# Reading the interface of a DinB minibinder

The target is the damage-inducible protein DinB from Acidobacteriota, and the binder is a 70-residue minibinder. Every verdict on binding here comes from assessing a predicted interface, so structures and outcomes alike are computed, not measured.

Target sequence: MNMFESMLNEFNQEAAVTKKVLERVPVDKLAWKPHPKSMSLGQLALHIATVPGNLAFITQSDVFDASQNNFTPPCPKDTEEINAALEQSILKVEETLKAATEETAQGHWHLMFGDKELMSTPRINVWRSIMLNHWYHHRGQLAVYLRLLDIRVPSIYGPSADENPFS

Starting binder: QKKPLTRAELRRLLKFLLWFFGIDLPPDDLEGVLEIFVRKVNKAADEKGPDGVDYFATFFEAIDEYYANN

In silico complex, binder last:
Amino acid sequence: MNMFESMLNEFNQEAAVTKKVLERVPVDKLAWKPHPKSMSLGQLALHIATVPGNLAFITQSDVFDASQNNFTPPCPKDTEEINAALEQSILKVEETLKAATEETAQGHWHLMFGDKELMSTPRINVWRSIMLNHWYHHRGQLAVYLRLLDIRVPSIYGPSADENPFS
Amino acid sequence: QKKPLTRAELRRLLKFLLWFFGIDLPPDDLEGVLEIFVRKVNKAADEKGPDGVDYFATFFEAIDEYYANN
């Protein structure tokens, strides 16, 4: 199994968990915030659903020009929008990782804004750090949101107060 | 190409950078950070030319200044 097959297997396992957590998001609380300075539940949930697919998409070419796209999603209207976004992310990640080679993954990806280069880094670094690790961090935030709303929190990497996958 | 980024472009860049680096910035704070970001970018462009602006460094400076004052 090559590194990209291993990473795709990891992603698919984590996406199944993420789907369970996103399914707990109540439509009537999408505007709710745990603090005025925090993202709303809907914003966080949609961000979690879209990040992997967006990162996969922008890394499919050697160069991405951020000036041509808006990556700040609106607050979702309903939970169907969140679920559909996750499904589209899953498809995009699968497409991107199945096409990957050692040369393209270790090759430099260039982030531009118009004619200005913002950064250059091996593509694999973006996949590990932002597509995967950062995504897991936000899912942890969502579990806290669900707890604050008195919603049952699914098992993630082990039992929650509400769910024991070993019983 | 060589012209300074407009305020609208800097707002888009700010939103992208917040998303890209995973920075949780409340909506009420966005406009405050943007005001600082625009000012620092324009100052850097005046001092170093529009091609001399380091947008990542200036972005983090704007975040730091905003939270130092708020």
């Amino acid at each position: 199994m090559n590194m990209f097959e291993s990473m795709l297997n990891e992603f698919n396992q984590e996406a199944a968990v993420t789907k369970k957590v996103l399914e707990r998001v109540p439509v009537d609380k999408l505007a709710w915030k745990p603090h005025p300075k925090s993202m709303s539940l809907g914003q966080l949930a949609l961000h979690i659903a879209t990040v992997p697919g967006n990162l996969a998409f922008i890394t499919q070419s050697d160069v991405f020009d951020a000036s041509q796209n808006n990556f700040t999603p609106p607050c979702p209207k309903d939970t169907e929008e969140i679920n559909a976004a996750l499904e589209q992310s899953i498809l995009k990640v699968e497409e991107t990782l199945k096409a990957a080679t050692e040369e393209t993954a270790q090759g430099h990806w260039h982030l531009m804004f118009g004619d200005k280069e913002l950064m250059s880094t091996p593509r694999i670094n973006v996949w590990r750090s932002i597509m995967l690790n950062h995504w897991y961090h936000h899912r942890g935030q969502l579990a806290v949101y669900l707890r604050l709303l008195d919603i049952r929190v699914p098992s993630i990497y082990g039992p929650s107060a509400d769910e024991n996958p070993f019983s | 190409q060589k012209k300074p980024l407009t305020r609208a472009e800097l707002r888009r860049l700010l939103k992208f950078l917040l998303w890209f680096f995973g920075i949780d910035l409340p909506p009420d704070d966005l406009e405050g950070v943007l005001e600082i970001f625009v000012r620092k970018v324009n100052k850097a462009a005046d001092e170093k030319g529009p091609d001399g602006v380091d947008y990542f460094a200036t972005f983090f400076e704007a975040i730091d200044e905003y939270y130092a004052n708020n």

The binder's first helix lays Phe16, Trp19 and Phe20 across a largely nonpolar target surface that includes Leu55, Ile58, Phe71 and Trp109. Its third helix sets Tyr55 and Phe56 against the target's strands, with the binder's N-terminal loop nearby. The loop after the first helix reaches toward target Lys37 and Met39. This is our initial working design, and a variant replaces it only by ranking higher.

## The first helix and its flanking loops

Problem: Binder Phe16, in the first helix, rests against target Ala66, Phe71 and Leu111. Does Phe16Asp reduce the binder's affinity?

Solution: No, predicted affinity seems steady. The pose shifts: Asp16 hydrogen-bonds to target Thr72, and binder Trp19 leaves target Asn54, Ile58 and Phe71 for Met39 and Gln43. The rearrangement may compensate for the lost ring, so the tie says little about how aspartate suits the original site. Phe16 stays.

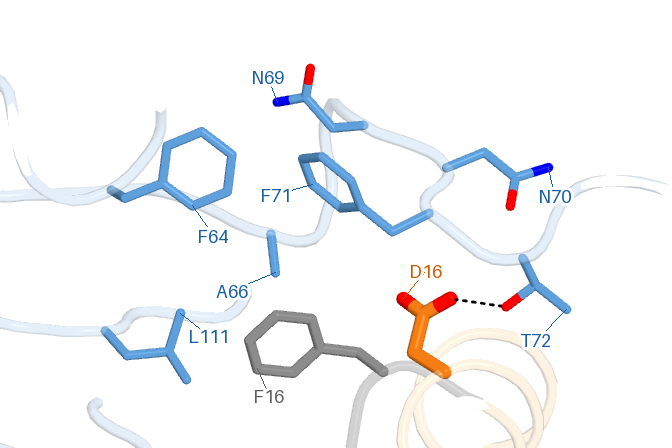
Phe16Asp, with the old side chain in gray, the new one in orange, and target residues including Phe71, Thr72 and Leu111 in blue. Only one of the repeated predictions is pictured each time, with dashes for its possible hydrogen bonds; the text goes by what most predictions agree on, which may be fewer bonds.

Problem: Lys3, in the binder's N-terminal loop, only grazes target Lys116. Is it true that Lys3Glu would leave binding unaffected?

Solution: Yes, modelled binding is essentially unaffected. Glu3 also just skims Lys116, probably too loosely for the opposite charges to help. The mutation is set aside.

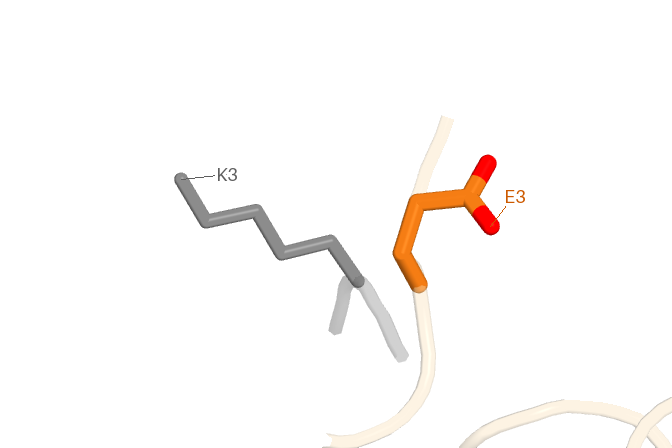
Lys3Glu, with the old binder laid onto the new pose and no target residue near enough to draw.

Problem: Binder Trp19, in the first helix, spans target Asn54, Leu55, Ile58 and Phe71. True or false: Trp19Leu would outperform the working design.

Solution: False, the two are predicted to tie, and Trp19 stays. Leu19 meets target Phe71 and Pro73, while binder Asp24 gains a salt bridge with target Lys33. Such gains may offset the smaller footprint.

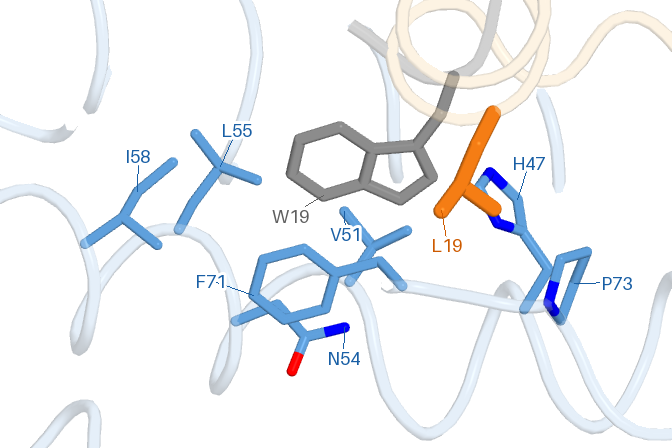
Trp19Leu among target Asn54, Leu55, Ile58, Phe71 and Pro73.

Problem: Binder Asp24, in the loop after the first helix, leans on target Met39. Can you tell whether Asp24Tyr makes this a weaker binder?

Solution: Not weaker; it is predicted to be stronger, in fact, and joins the working design. Tyr24 lies along target Lys37, Ser38 and Met39 and hydrogen-bonds to Lys33. Its ring probably covers this target loop more fully than a short carboxylate can, while its hydroxyl suits the polar surroundings.

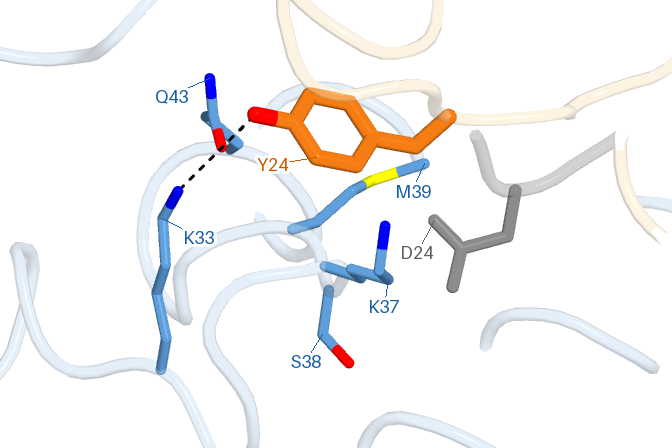
Asp24Tyr beside target Lys33, Lys37, Ser38 and Met39.

Problem: Binder Trp19 still covers target Asn54, Leu55, Ile58 and Phe71. Could Trp19Val cost the binder some of its grip?

Solution: Yes, the modelled grip loosens, so Trp19 remains. Val19 reaches only target Phe71 and Pro73, and binder Tyr24 and Asp29 lose their hold on target Lys37. Leucine has the same local partners yet ties, so valine's shorter reach or poorer fit to a helix may matter. The comparison is imperfect, since the leucine variant lacks Tyr24.

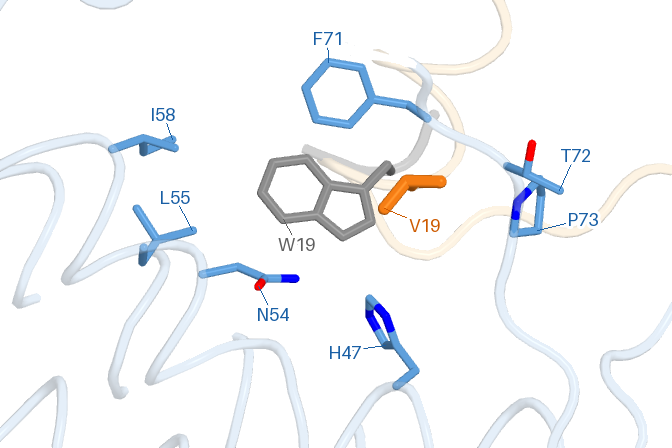
Trp19Val with target Leu55, Ile58, Phe71 and Pro73.

Problem: Next along the helix, binder Phe20 nestles among target Leu55, Trp109, Met119 and Ile130. Does Phe20Ser make this a weaker binder?

Solution: Yes, weaker by prediction. Ser20 only brushes target Val51, Asn54, Leu55 and Ile58. A small polar side chain presumably leaves this hydrophobic pocket unfilled, giving up the benefit of shielding it from water. Phe20 is kept.

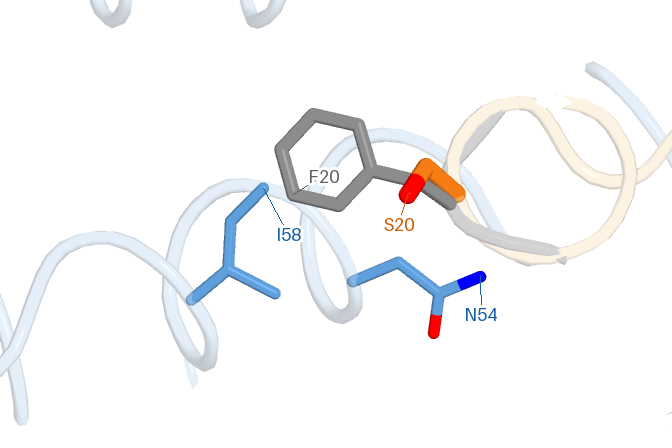
Phe20Ser near target Asn54 and Ile58, with the old binder laid onto the new pose.

## The N-terminal loop and the surface around it

Problem: Binder Leu5, in the N-terminal loop, touches target Phe113 and Lys116. Does Leu5Val reduce affinity?

Solution: No, computed affinity seems steady. Val5 retains only Phe113, but binder Leu10 now meets that ring too, and binder Asp51 gains a backbone hydrogen bond to target Lys116. Neighbours may be making up for the shorter side chain. Leu5 stays.

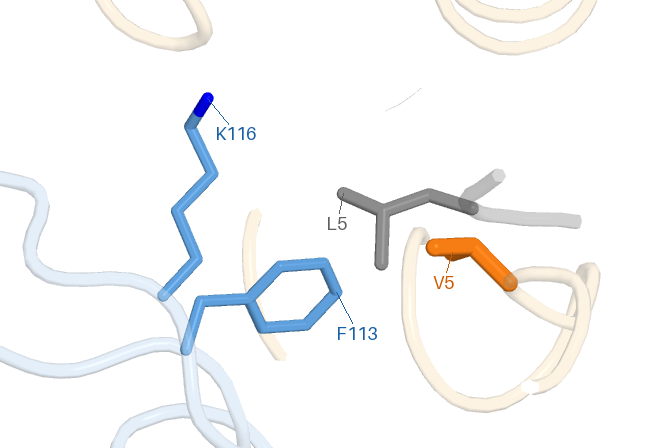
Leu5Val next to target Phe113 and Lys116.

Problem: In the same loop, binder Lys2 lies against target Asp115. Is it true that Lys2Glu would leave binding unaffected?

Solution: Yes, essentially no change is predicted, and the mutation is not kept. Glu2 forms a salt bridge with target Lys116 but also sits close to the negative Asp115. With opposite charges adjacent on the target, attraction and repulsion plausibly cancel.

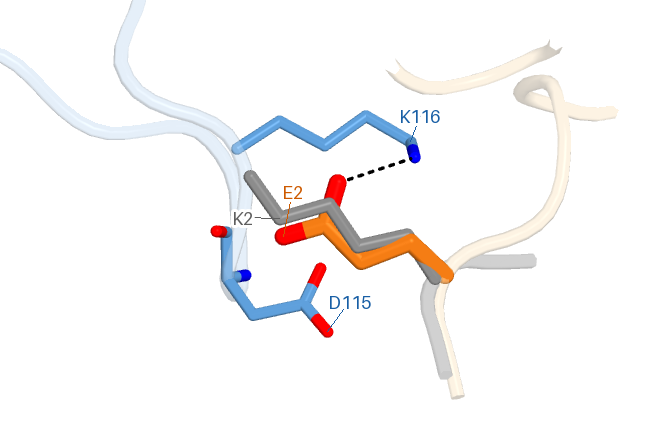
Lys2Glu beside target Asp115 and Lys116.

Problem: Binder Arg12, in the first helix, rests on target Phe113. True or false: Arg12Lys would outperform the working design.

Solution: False, the computed result is a tie, so Arg12 stays. Lys12 keeps Phe113, touches target Ser67 and hydrogen-bonds to its backbone. That bond may be worth little more than the bonds to water it replaces.

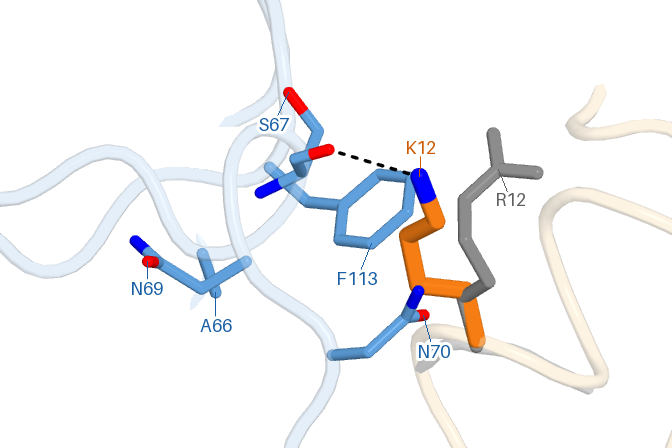
Arg12Lys with target Ala66, Ser67, Asn69 and Phe113.

Problem: Binder Pro50, in the loop before the third helix, makes glancing contact with target Lys116. Would you say Pro50Tyr makes this a weaker binder?

Solution: Not weaker, just equivalent in the prediction. Tyr50 finds no lasting partner on the target, which suggests that a larger ring adds little without a surface to lie on. Pro50 remains.

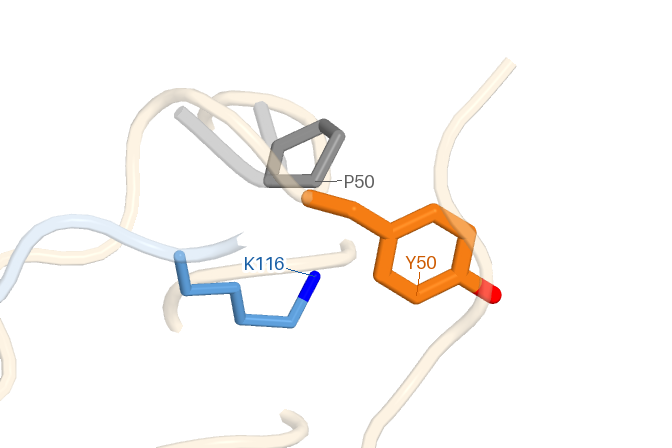
Pro50Tyr near target Lys116.

Problem: Consider reversing the charge of binder Arg12, which lies against target Phe113. Could Arg12Glu cost the binder some of its grip?

Solution: No, the predicted grip stays as before, and so does the working design. Glu12 still touches Phe113. Arginine, lysine and glutamate all have a nonpolar stem, which may matter more to that ring than the charge at the tip.

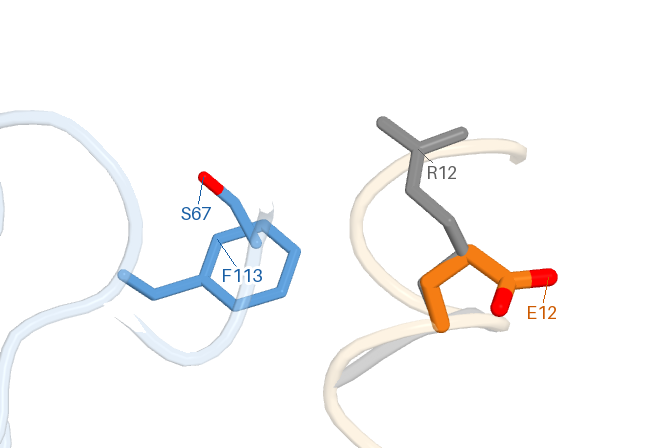
Arg12Glu with target Ser67 and Phe113.

Problem: Binder Lys15, in the first helix, scarcely reaches target Thr72. Does Lys15Glu make this a weaker binder?

Solution: No, modelled binding is unchanged. Glu15 has only fleeting contact with target Phe71 and Thr72, so the position is probably too peripheral for its charge to count. Lys15 stays.

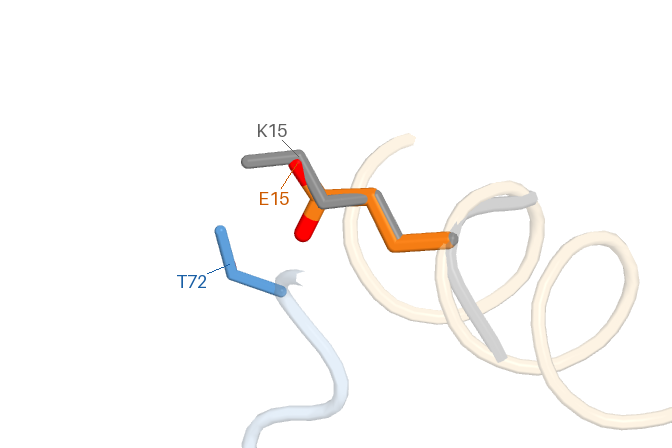
Lys15Glu near target Thr72.

Problem: In the working design, the binder's loop residue Lys3 makes a backbone hydrogen bond to target Lys116. Does Lys3Ser reduce affinity?

Solution: No, affinity is expected to hold steady. Ser3 makes the same bond, which needs no particular side chain. The earlier tie with glutamate also suggests a tolerant position. Lys3 is retained.

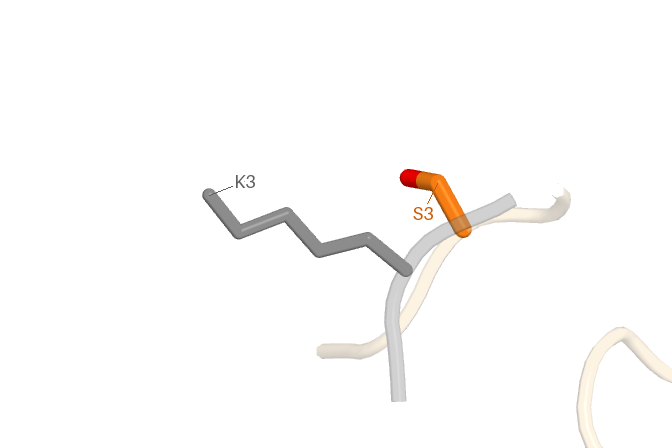
Lys3Ser, with no target residue close enough to draw.

## Along the target's strands and nearby helices

Problem: Binder Phe56, in the third helix, presses against Leu111, Leu118 and Met119 on the target's strands. Is it true that Phe56Ile would leave binding unaffected?

Solution: No, predicted binding rises, and Ile56 joins Tyr24 in the working design. It keeps target Leu118 and Met119 and gives up Leu111, so the contacts alone do not explain the gain. Perhaps a compact hydrophobic side chain sits more comfortably against these strands than a rigid ring.

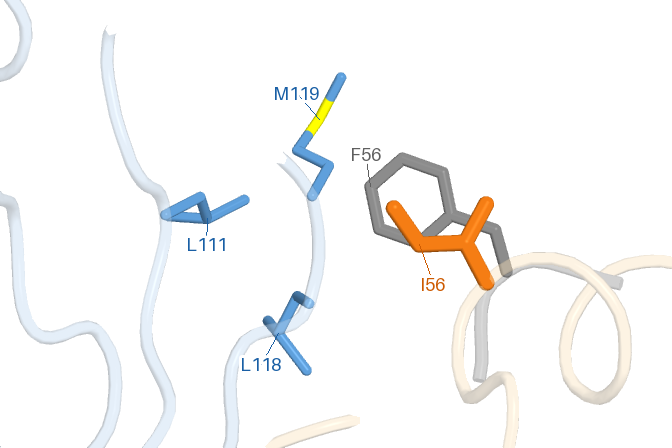
Phe56Ile with target Leu111, Leu118 and Met119.

Problem: With Ile56 in place, binder Arg12 still leans on target Phe113. True or false: Arg12Lys would outperform this working design.

Solution: False, the prediction is another tie. Lys12 again keeps Phe113 and hydrogen-bonds to the backbone of target Ser67. The change in the third helix apparently leaves this position's preferences alone, and Arg12 stays.

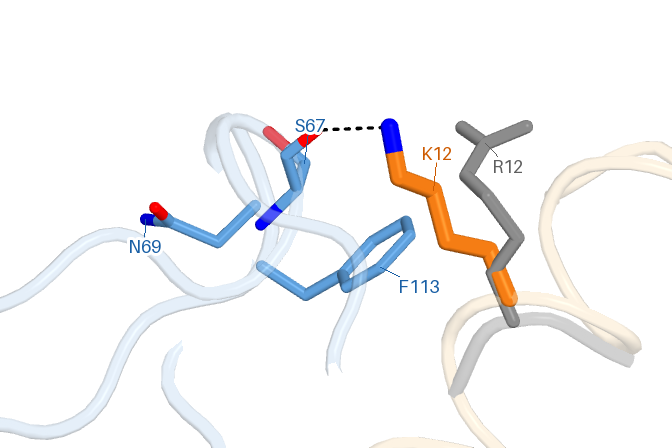
Arg12Lys beside target Ser67, Asn69 and Phe113.

Problem: Binder Phe21, late in the first helix, lightly touches target Ile130 and His134. Can you tell whether Phe21Ile makes this a weaker binder?

Solution: Yes, it is predicted to be a weaker binder, so Phe21 stays. Ile21 grazes only His134. So faint a change in contacts hardly explains the loss. The ring may support the binder's own fold, or a side chain branched close to the backbone may suit this helical turn poorly.

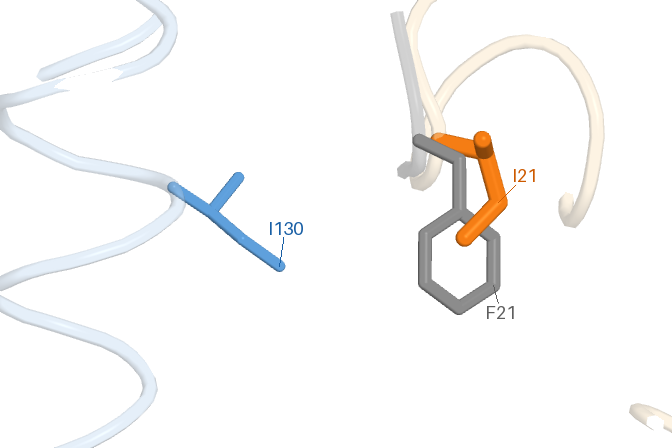
Phe21Ile near target Ile130.

Problem: Binder Lys2, in the N-terminal loop, now has no consistent contact with the target. Could Lys2Ser cost the binder some of its grip?

Solution: No, the computed grip tightens, and Ser2 is carried forward. It hydrogen-bonds to target Lys116, although binder Asp51 now sits near the like-charged target Asp115. Neutral serine may suit a spot where lysine risks repulsion from target Lys116 and glutamate from Asp115.

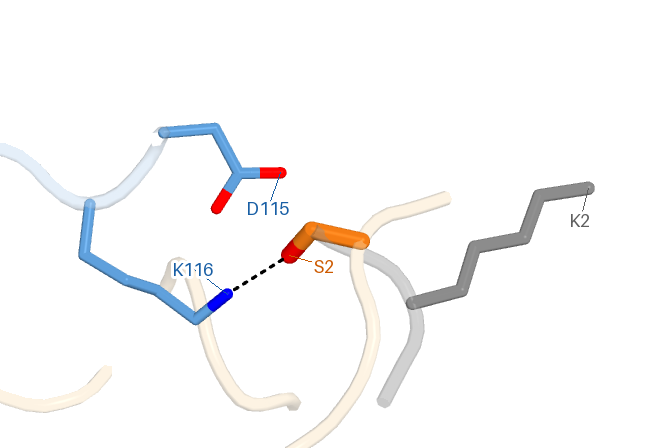
Lys2Ser beside target Asp115 and Lys116.

Problem: In the design carrying Ser2, binder Arg12 continues to touch target Phe113. Does Arg12Lys make this a weaker binder?

Solution: No, predicted binding is unchanged, and Arg12 remains. Lys12 once more contacts target Phe113 and Ser67, hydrogen-bonding to the serine's backbone. Even a bond that recurs across models can apparently bring no net benefit.

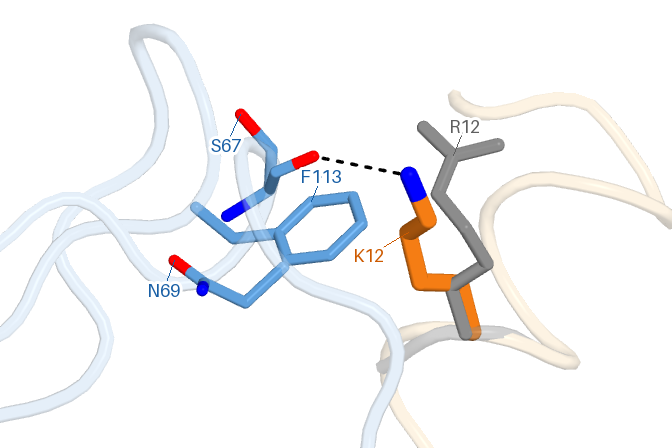
Arg12Lys among target Ser67, Asn69 and Phe113.

## The whole interface

The best design combines Lys2Ser, Asp24Tyr and Phe56Ile. It ranks far above the start in predicted binding, and its interface is modelled with confidence.

Final binder: QSKPLTRAELRRLLKFLLWFFGIYLPPDDLEGVLEIFVRKVNKAADEKGPDGVDYIATFFEAIDEYYANN

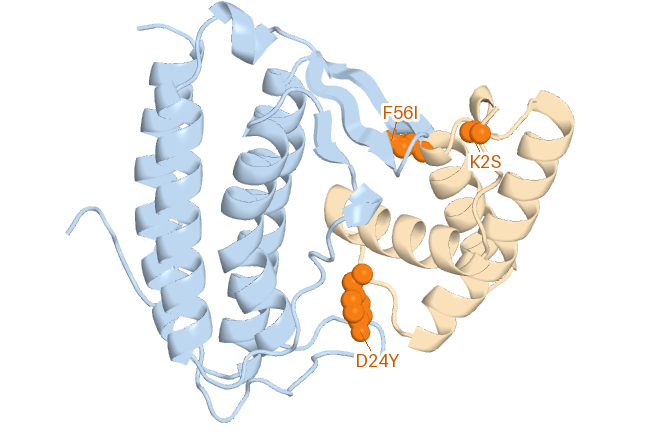
The final complex, with the target in pale blue, the binder in pale orange and the side chains that differ from the start as orange spheres.

What does this target want from a binder? The predictions favor large hydrophobic side chains on the first helix: Phe20 in the pocket lined by target Leu55, Trp109, Met119 and Ile130, Trp19 beside it, and Phe21 despite its light contact. They disfavor serine at 20, valine at 19 and isoleucine at 21, though leucine at 19 is tolerated in the starting design. Binder Phe16 also lies within the interface, and its aspartate replacement ties in a shifted pose.

Around that center, the predictions favor tyrosine at binder position 24 along the target loop from Lys37 to Met39, a compact hydrophobic isoleucine at 56 against target Leu118 and Met119, and a small, neutral serine at 2 beside target Lys116. Binder positions 3, 5, 12, 15 and 50 accept the mutations tried without gain. Swapping lysine or arginine for glutamate at the edges brings no predicted benefit, so the models favor preserving the aromatic center and matching the surrounding side chains to the shape and polarity of the surface they face.